User: A lone histidine starts a helix at the site I'm studying on a Succinivibrionaceae pullulanase, possibly just one domain of it. My binder is an antibody Fv.

Target: MNSTKKMMITSVAAVFLLSSCSSNNAPVASLVPGGFSINEKAVYLRGEMNDYEVSESYRLRKDDEDTYCTVATLRADWAPYKFKFADADWSDGSNFGYRNPPGILHEGSAPVELSANSKFEEISFYPKSDGVYRFCLIKDDNRFFASVQKTSHRSLLSMAQLMKLSKAN

Starting design: VH: EVQLQESGPGLVKPSQSLSLTCTVTGYSIDDYDMLNWLRQLPGNKLEWMGYIFLFDITLYNPSLKRRISITRDTSKNQFFLQLNSVTTEDTATYYCARSEYDDGPTKMYWGQGTSVTVSS VL: DIQMTQTTSSLSASLGDRVTISCRASQDIDDELNWYQQKPDGTVKLLIYYADNLESGVPSRFSGSGSGTDYSLTISNLDQDDIATYFCQQDEDFPLTFGGGTKLEIK

Predicted structure:
């Protein structure tokens, strides 16, 4: 059933942090290979884009103060994509889903508030076009939010450039 | 000297899949390489088809309507194009290319090109 | 998609001439513009990247210029080896797109 989606989904973990003023409202890209953890547990993007896989490619990484992101390739004709941010074991305190229904994100939507003790509250995201999308968990004091934005070409290249330099050194 | 060489069948029937291989010599490809497929349609129409990149992330030209798949095998120093459900409008010269992005802007270094005809 | 336009599809000139090939983008591409040379045998080589940077090994009689939406490739002192089709390509946004090409012939 979802085998076609699996053929489209790639294992990518990246953080964009180079410019807050990019022309496409894309986040600043930065290579931040370190992971995001809650209670010493790594937190991942887990959803239909990756069959809920636990993988370093989908681990959330620091993008900015209190913002933790990763990327995934999405197809517009497969919308919506259901997802959560969660640790490998779906543990209380690190299993993030929407706090209040309906848990829907469109491009340009305000962030969706999350509960860290979710069970079935998957967020639905509707990409408008094929491309690479940046999925972010945002921490604001004791509250958490999810946002999704399409990654610009320039931001993706800047991320890769920094990661390549980091690996070589 | 880095070289890219396309290979595959030169003739494919309509409704079948086109499969091409790009073999890289003089350079060992890894996960950080941006590896592209392009084609030149009749009338000098160059079209970027897509790439495979960091952590197998792929990005495809929307014009190809979900018919495209790009994969790679770094152990063989190769990457691949599959184009499904071909028609005569897919008759073209196909190129593979490696992008460099170390200086910020991207630059493509092209393979030799291989001619593919889609015909009954 | 960003459309790239080369209004001149073919150009005929004499050895030693100077020619200019124009390329226009449908929106500002912030100098993310490359020029490629395609020889008659189908071989494609990078000439200019980021609007005006000469690729290593390319003769200095090739130069690029322009900004915003309007870009040019200039070839000075035309040589027989310059018989080719020249393509501009934008690298600002996906999908990456090419101009329609300008075929250069030597009289």
């Amino acid at each position: 059933m979802n085998s076609t989606k699996k053929m489209m989904i790639t294992s990518v973990a990246a953080v964009f942090l180079l410019s807050s003023c990019s022309s496409n409202n894309a986040p600043v890209a930065s290579l931040v290979p370190g992971g995001f953890s809650i209670n010493e547990k790594a937190v991942y993007l887990r959803g239909e884009m990756n069959d809920y896989e636990v993988s370093e490619s989908y681990r959330l990484r620091k993008d900015d103060e209190d913002t933790y992101c990763t990327v995934a390739t999405l197809r517009a004709d497969w919308a919506p994509y259901k997802f959560k941010f969660a640790d490998a074991d779906w543990s209380d305190g690190s299993n993030f889903g929407y706090r209040n229904p309906p848990g829907i994100l469109h491009e340009g939507s305000a962030p969706v508030e999350l509960s860290a003790n979710s069970k079935f509250e998957e967020i639905s995201f509707y990409p408008k076009s094929d491309g690479v999308y940046r999925f972010c968990l945002i921490k604001d004091d004791n509250r958490f939010f999810a946002s999704v934005q399409k990654t610009s070409h320039r931001s993706l290249l800047s991320m890769a450039q920094l990661m390549k330099l980091s690996k070589a050194n | 000297e880095v070289q890219l060489q396309e290979s595959g069948p030169g003739l494919v029937k309509p409704s079948q899949s086109l499969s091409l291989t790009c073999t890289v010599t003089g350079y060992s490809i890894d996960d950080y390489d941006m590896l592209n497929w392009l084609r030149q349609l009749p009338g000098n129409k160059l079209e970027w088809m897509g790439y495979i990149f960091l952590f197998d992330i792929t990005l495809y030209n929307p014009s190809l309507k979900r018919r495209i798949s790009i994969t790679r095998d770094t152990s063989k120093n190769q990457f691949f194009l599959q184009l499904n459900s071909v028609t005569t409008e897919d008759t073209a010269t196909y190129y593979c290319a490696r992008s460099e992005y170390d200086d910020g802007p991207t630059k493509m270094y092209w393979g030799q090109g291989t001619s593919v005809t889609v015909s009954s | 998609d960003i459309q790239m336009t080369q209004t001149t599809s073919s150009l005929s000139a004499s050895l030693g001439d100077r020619v200019t090939i124009s390329c226009r983008a449908s929106q500002d591409i912030d100098d993310e513009l490359n020029w490629y040379q395609q020889k008659p045998d189908g071989t494609v080589k990078l000439l200019i990247y980021y609007a005006d940077n000469l690729e290593s090994g390319v003769p200095s009689r090739f130069s690029g210029s322009g900004s915003g939406t309007d870009y040019s490739l200039t070839i000075s002192n035309l040589d027989q080896d310059d018989i080719a089709t020249y393509f501009c390509q934008q690298d600002e946004d996906f999908p990456l797109t090419f101009g329609g090409g300008t075929k250069l012939e030597i009289k």

How do they meet?

Model: All structures and outcomes here are predictions, and real binding may differ. Numbering is sequential along each chain. Binder residues carry VH or VL, and the rest are the target's.

That histidine, His153, lies against VL Phe94. Further along the helix, Leu156, Leu157, Ala160 and Met163 form a nonpolar face covered by the VH loops. Elsewhere, the VH Thr58 backbone hydrogen-bonds to Thr73 on a strand, and framework residue VH Arg66 forms salt bridges with Asp77 and Asp130. Each round compares one swap with the parent, the best design so far.

User: If we swap in VH p.Asp102Thr, does the binder hold on any differently?

Model: Yes, it is predicted to lose hold. The CDR-H3 aspartate forms a salt bridge with target Lys164, which neutral threonine cannot do. That may explain the loss, though the variant cannot be placed reliably.

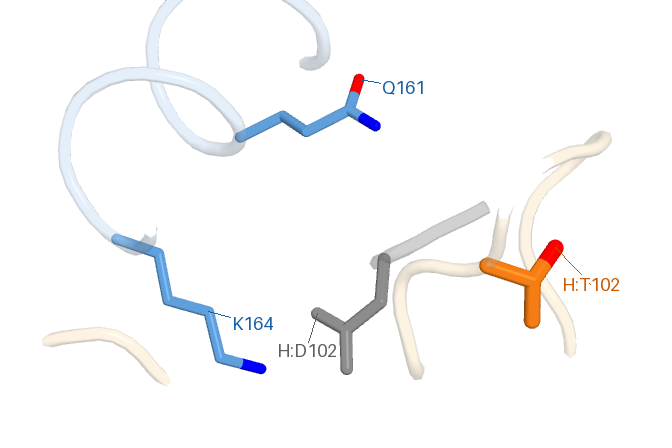
VH p.Asp102Thr is overlaid on the parent's pose, with the old side chain gray, the new one orange, and target Gln161 and Lys164 blue. Dashes in these pictures mark polar contacts in a single prediction; the text goes by what most predictions agree on, which may be fewer bonds.

User: Would VH p.Phe55Asn be expected to raise or lower binding?

Model: Lower it, most likely. This CDR-H2 ring rests on target Met163, and a small polar amide probably replaces it poorly. The variant's pose is too uncertain to describe new contacts.

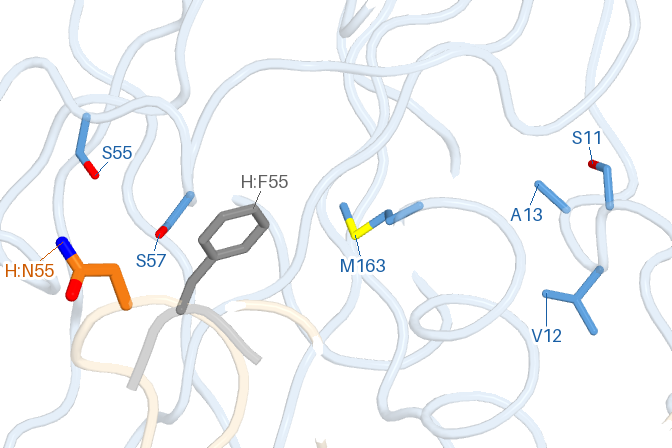
VH p.Phe55Asn is shown with target residues including Ser55, Ser57 and Met163.

User: Describe how VH p.Pro105Glu binds compared with the parent.

Model: It is predicted to bind more tightly, and becomes the parent. Neither residue at this CDR-H3 position keeps a steady contact, so direct interactions don't explain the gain. The pose shifts, and VH Leu59 now meets target Val132. Removing proline may let the loop settle differently.

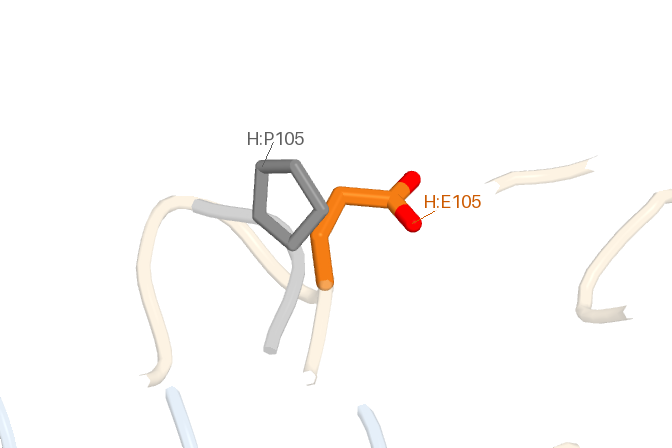
VH p.Pro105Glu is shown with no target residue near enough to draw.

User: What happens to affinity with VL p.Tyr50Asp?

Model: Predicted affinity holds steady, and the parent stays. The CDR-L2 tyrosine only grazes target Arg154, and aspartate, despite its opposite charge, finds no lasting contact.

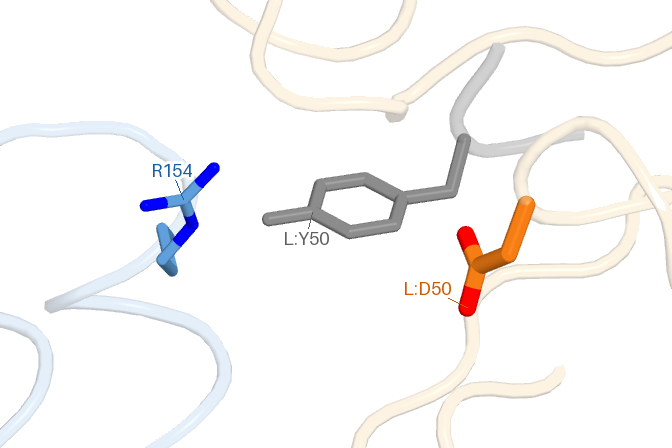
VL p.Tyr50Asp is shown with target Arg154.

User: I need a binder at least as good as the parent. Does VH p.Tyr32Phe clear that bar?

Model: Yes, it about matches the parent in prediction, without replacing it. Both rings lie against target Met163, Lys164 and Lys167, suggesting that this CDR-H1 position has little use for the hydroxyl.

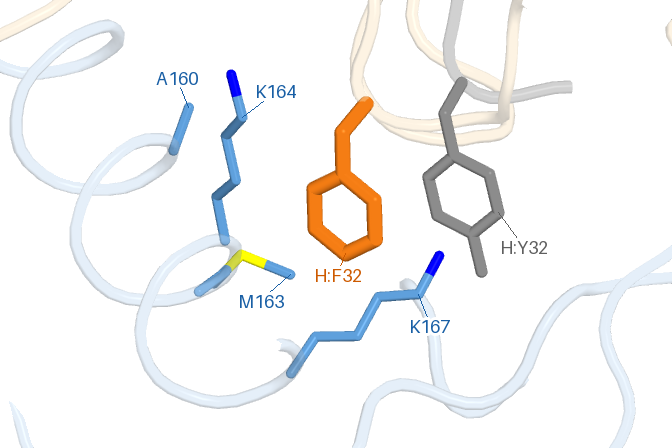
VH p.Tyr32Phe is shown with target Ala160, Met163, Lys164 and Lys167.

User: Does VH p.Leu59Arg change the binder's hold?

Model: Yes, the modelled hold is far weaker. The CDR-H2 leucine sits against target Gly131 and Val132, while the arginine variant has no dependable placement. A long, charged side chain probably suits this small nonpolar patch badly.

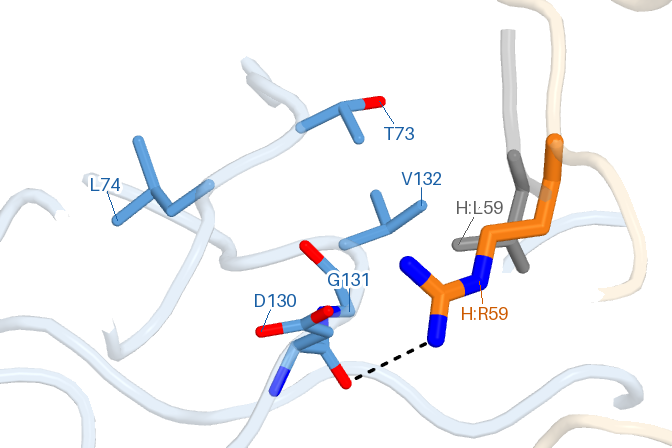
VH p.Leu59Arg is shown with target Thr73, Asp130, Gly131 and Val132.

User: Would VH p.Ile57Leu raise or lower binding?

Model: Raise it, according to the prediction, so this swap is kept. In the parent, the CDR-H2 isoleucine touches target Val71. Leucine also reaches Ala72, Thr73, Val132 and Leu156, spanning strands and helix. The two residues are the same size, so moving the branch further from the backbone seems to improve the fit.

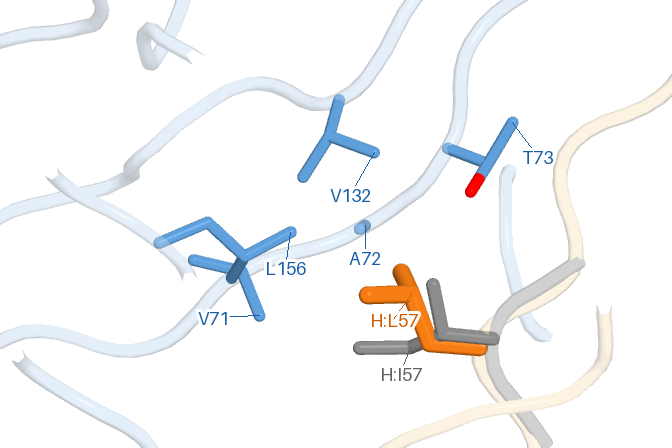
VH p.Ile57Leu is shown with target Val71, Ala72, Thr73, Val132 and Leu156.

User: How does VH p.Phe55Trp bind compared with the parent?

Model: It is expected to bind more weakly. In this parent, phenylalanine lies against target Glu56 and Ser57, whereas tryptophan meets Ser57, Arg61 and Met163. VH Met34 gains contact with Leu157, but VH Leu57 loses Val71. The larger ring may disturb its neighbour's packing.

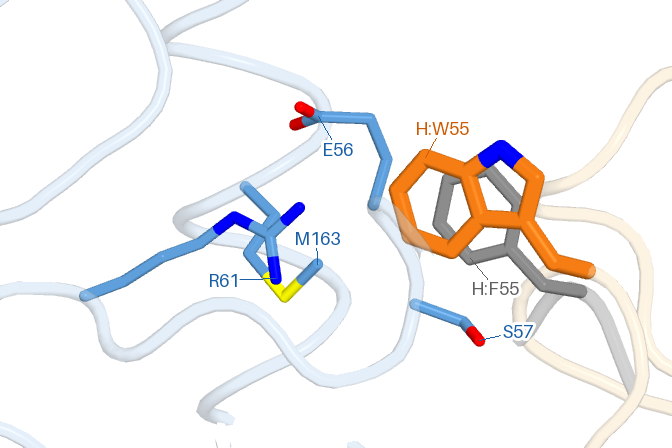
VH p.Phe55Trp is shown with target Glu56, Ser57, Arg61 and Met163.

User: What happens to affinity when VH p.Tyr101His is introduced?

Model: Computed affinity falls. The CDR-H3 tyrosine covers target Leu157, Ala160 and Gln161. Histidine trades Ala160 for Ser158 and hydrogen-bonds to Gln161. Elsewhere, VH Asp30 pairs with Lys164, VH Met34 reaches Leu157, and the VH Gly104 backbone hydrogen-bonds to Arg154. These additions don't explain a loss, but the smaller, more polar ring may cover the helix less well.

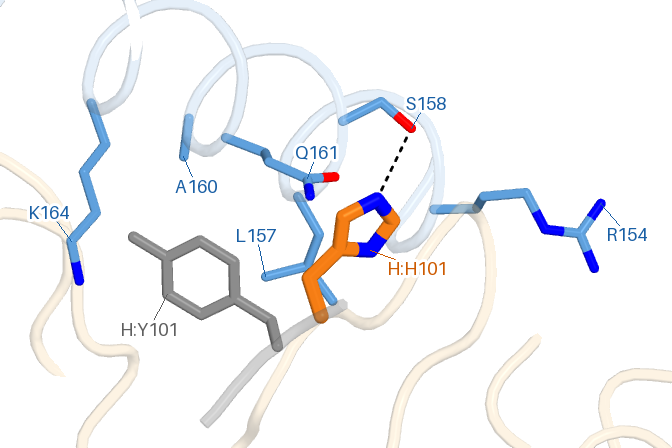
VH p.Tyr101His is shown with target Leu157, Ser158, Ala160 and Gln161.

User: Is VH p.Leu57Arg at least as good as the parent?

Model: No, it is predicted to fall far short. Arginine leaves leucine's largely nonpolar pocket, hydrogen-bonding to target Ser57 and Tyr58 and leaning on the latter. The binder shifts, losing the bond from VH Thr58 to Thr73 and the contact between VH Leu54 and Ala160. New packing against Leu157 and Met163 apparently cannot make up for the vacated pocket.

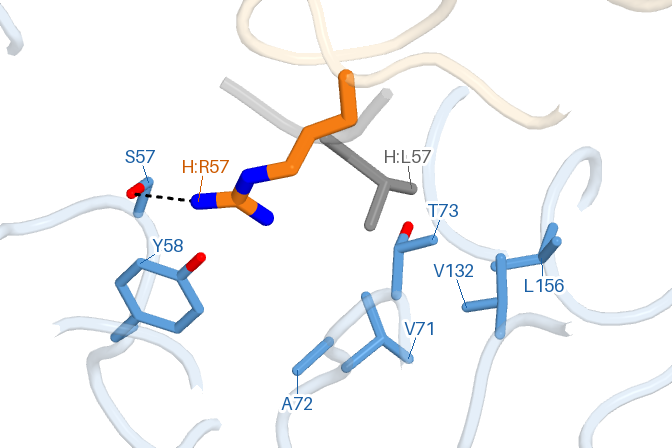
VH p.Leu57Arg is shown with target Ser57, Tyr58, Val71, Thr73, Val132 and Leu156.

User: With VH p.Tyr32Lys, does the binder hold on any differently?

Model: Yes, its predicted hold drops sharply. Lysine keeps tyrosine's contacts with target Met163 and Lys164 but loses Lys167. As the pose moves, VH Phe55 gains Met163, while VH Leu57 slips off Leu156 and VH Arg66 off Arg75. Since phenylalanine is tolerated here, the likely causes are losing the ring, adding positive charge beside the target's lysines, or both.

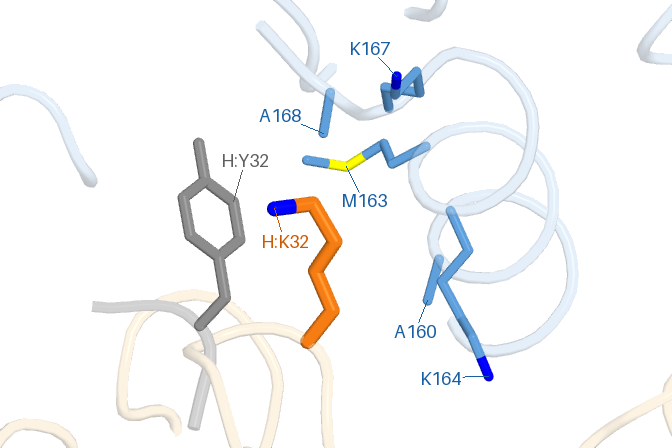
VH p.Tyr32Lys is shown with target Met163, Lys164 and Lys167.

User: Should I expect VH p.Phe55Tyr to raise or lower binding?

Model: Expect it to lower binding. The ring exchanges target Glu56 for Met163 and keeps Ser57. The pose shifts, VH Asp30 switches from Lys167 to Lys164, and VH Tyr101 moves from Ala160 to Ser158. As with tryptophan, VH Met34 gains Leu157 while VH Leu57 loses Val71. Asparagine, tryptophan and tyrosine all fare worse, suggesting a preference for a plain ring without polar groups.

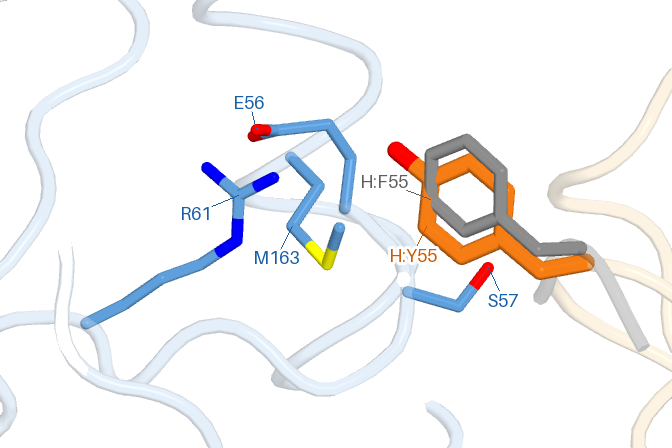
VH p.Phe55Tyr is shown with target Glu56, Ser57, Arg61 and Met163.

User: Describe how VH p.Tyr51Phe compares with the parent.

Model: It is predicted to bind far more tightly, and becomes the parent. The CDR-H2 tyrosine only brushes target Val132 and Leu156, while phenylalanine settles against both. A hydroxyl is costly to bury without a partner, so removing it plausibly allows closer packing.

The binder also moves. VH Met34 gains Leu156 and Leu157, VH Phe53 releases Leu157, VH Leu57 releases Leu156, and VH Asp30 trades Lys167 for Lys164.

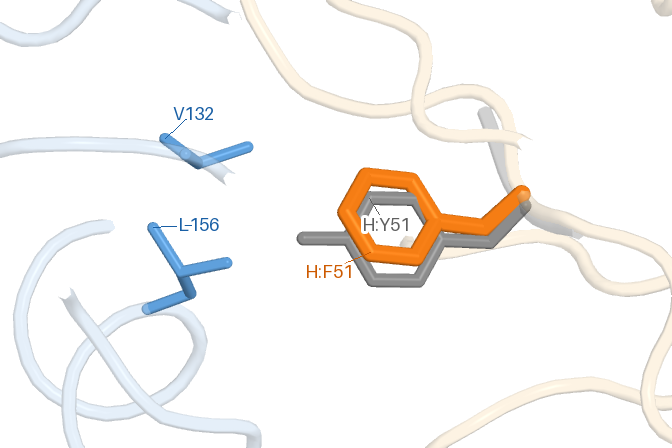
VH p.Tyr51Phe is shown with target Val132 and Leu156, the earlier binder overlaid on the variant's pose.

User: What does VL p.Asp93Glu do to affinity?

Model: Modelled affinity stays about level, and the swap is not kept. The CDR-L3 aspartate forms a salt bridge with target Lys150, while the longer glutamate has no stable partner. That bridge seems to contribute little.

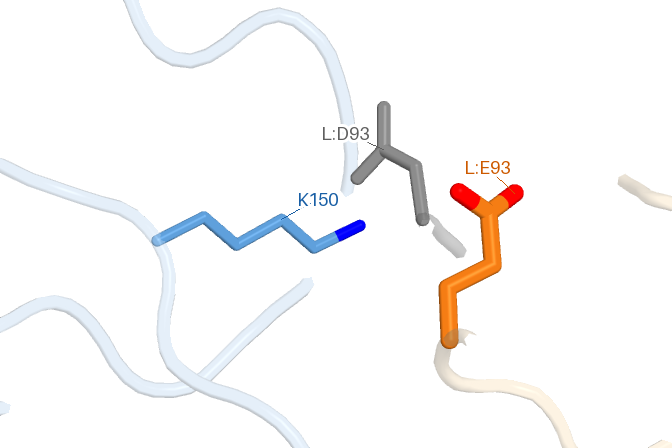
VL p.Asp93Glu is shown with target Lys150.

User: Does VH p.Glu105Asn meet the bar set by the parent?

Model: Yes, it is a predicted match, so the parent stays. In this parent, glutamate forms a salt bridge with target Arg154, which asparagine merely skims. The charge appears dispensable, consistent with the earlier gain here coming from the removal of proline.

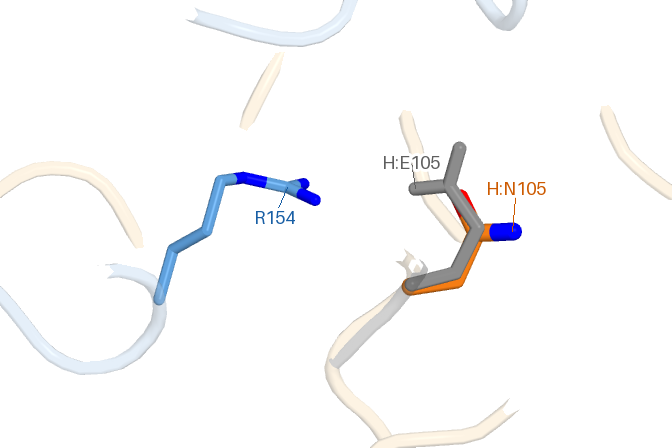
VH p.Glu105Asn is shown with target Arg154.

User: If we swap in VH p.Glu100Leu, does the hold change?

Model: Not really; the predicted hold is much the same, and the parent stays. Both CDR-H3 side chains scarcely reach target Leu157, so the added nonpolar surface probably has little to rest on.

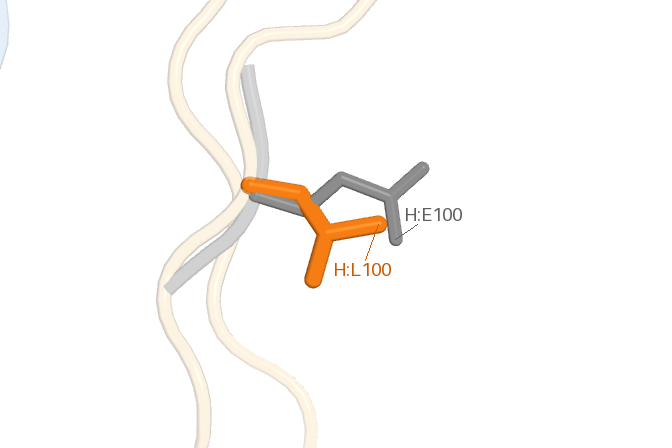
VH p.Glu100Leu is shown with no target residue near enough to draw.

User: Which design comes out best overall?

Model: The one carrying VH p.Pro105Glu, VH p.Ile57Leu and VH p.Tyr51Phe. It is predicted to bind far better than the start, with a confidently modelled interface.

Final design: VH: EVQLQESGPGLVKPSQSLSLTCTVTGYSIDDYDMLNWLRQLPGNKLEWMGFIFLFDLTLYNPSLKRRISITRDTSKNQFFLQLNSVTTEDTATYYCARSEYDDGETKMYWGQGTSVTVSS VL: DIQMTQTTSSLSASLGDRVTISCRASQDIDDELNWYQQKPDGTVKLLIYYADNLESGVPSRFSGSGSGTDYSLTISNLDQDDIATYFCQQDEDFPLTFGGGTKLEIK

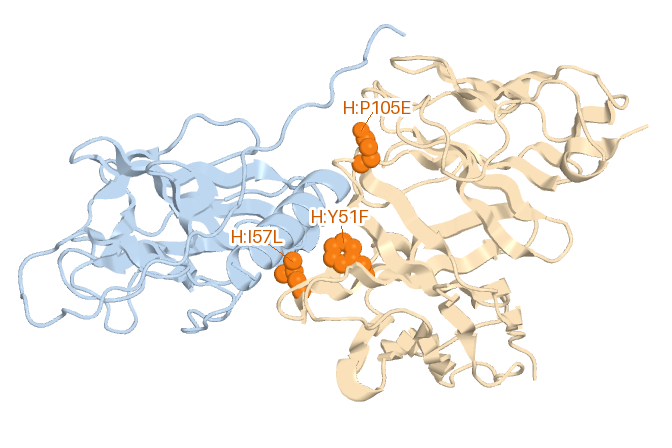
The final complex shows the target pale blue, the binder pale orange, and the side chains changed from the start as orange spheres.

User: So what does this target want from a binder?

Model: The predictions favor close nonpolar packing across its helix and neighbouring strands, largely from CDR-H2. That means phenylalanine at VH 51 against Val132 and Leu156, leucine at VH 57 against Val71, Ala72 and Val132, and leucine at VH 59 against Gly131 and Val132. Along the helix, they favor phenylalanine at VH 55 near Met163, tyrosine or phenylalanine at VH 32, and tyrosine over histidine at VH 101.

Polar contacts surround this core. Target His153 hydrogen-bonds with VH Ser99 and VL Asp91, Thr73 with the VH Thr58 backbone, and Asp77 and Asp130 pair with VH Arg66, though no swap tests these positions. Aspartate at VH 102 looks worth keeping, whereas the salt bridges from VL Asp93 and VH Glu105 each seem optional.

The predictions argue most strongly against arginine at VH 57 or VH 59 and lysine at VH 32. They also discourage a hydroxyl on the rings at VH 51 and VH 55, extra bulk at VH 55, and giving up nonpolar packing for new hydrogen bonds.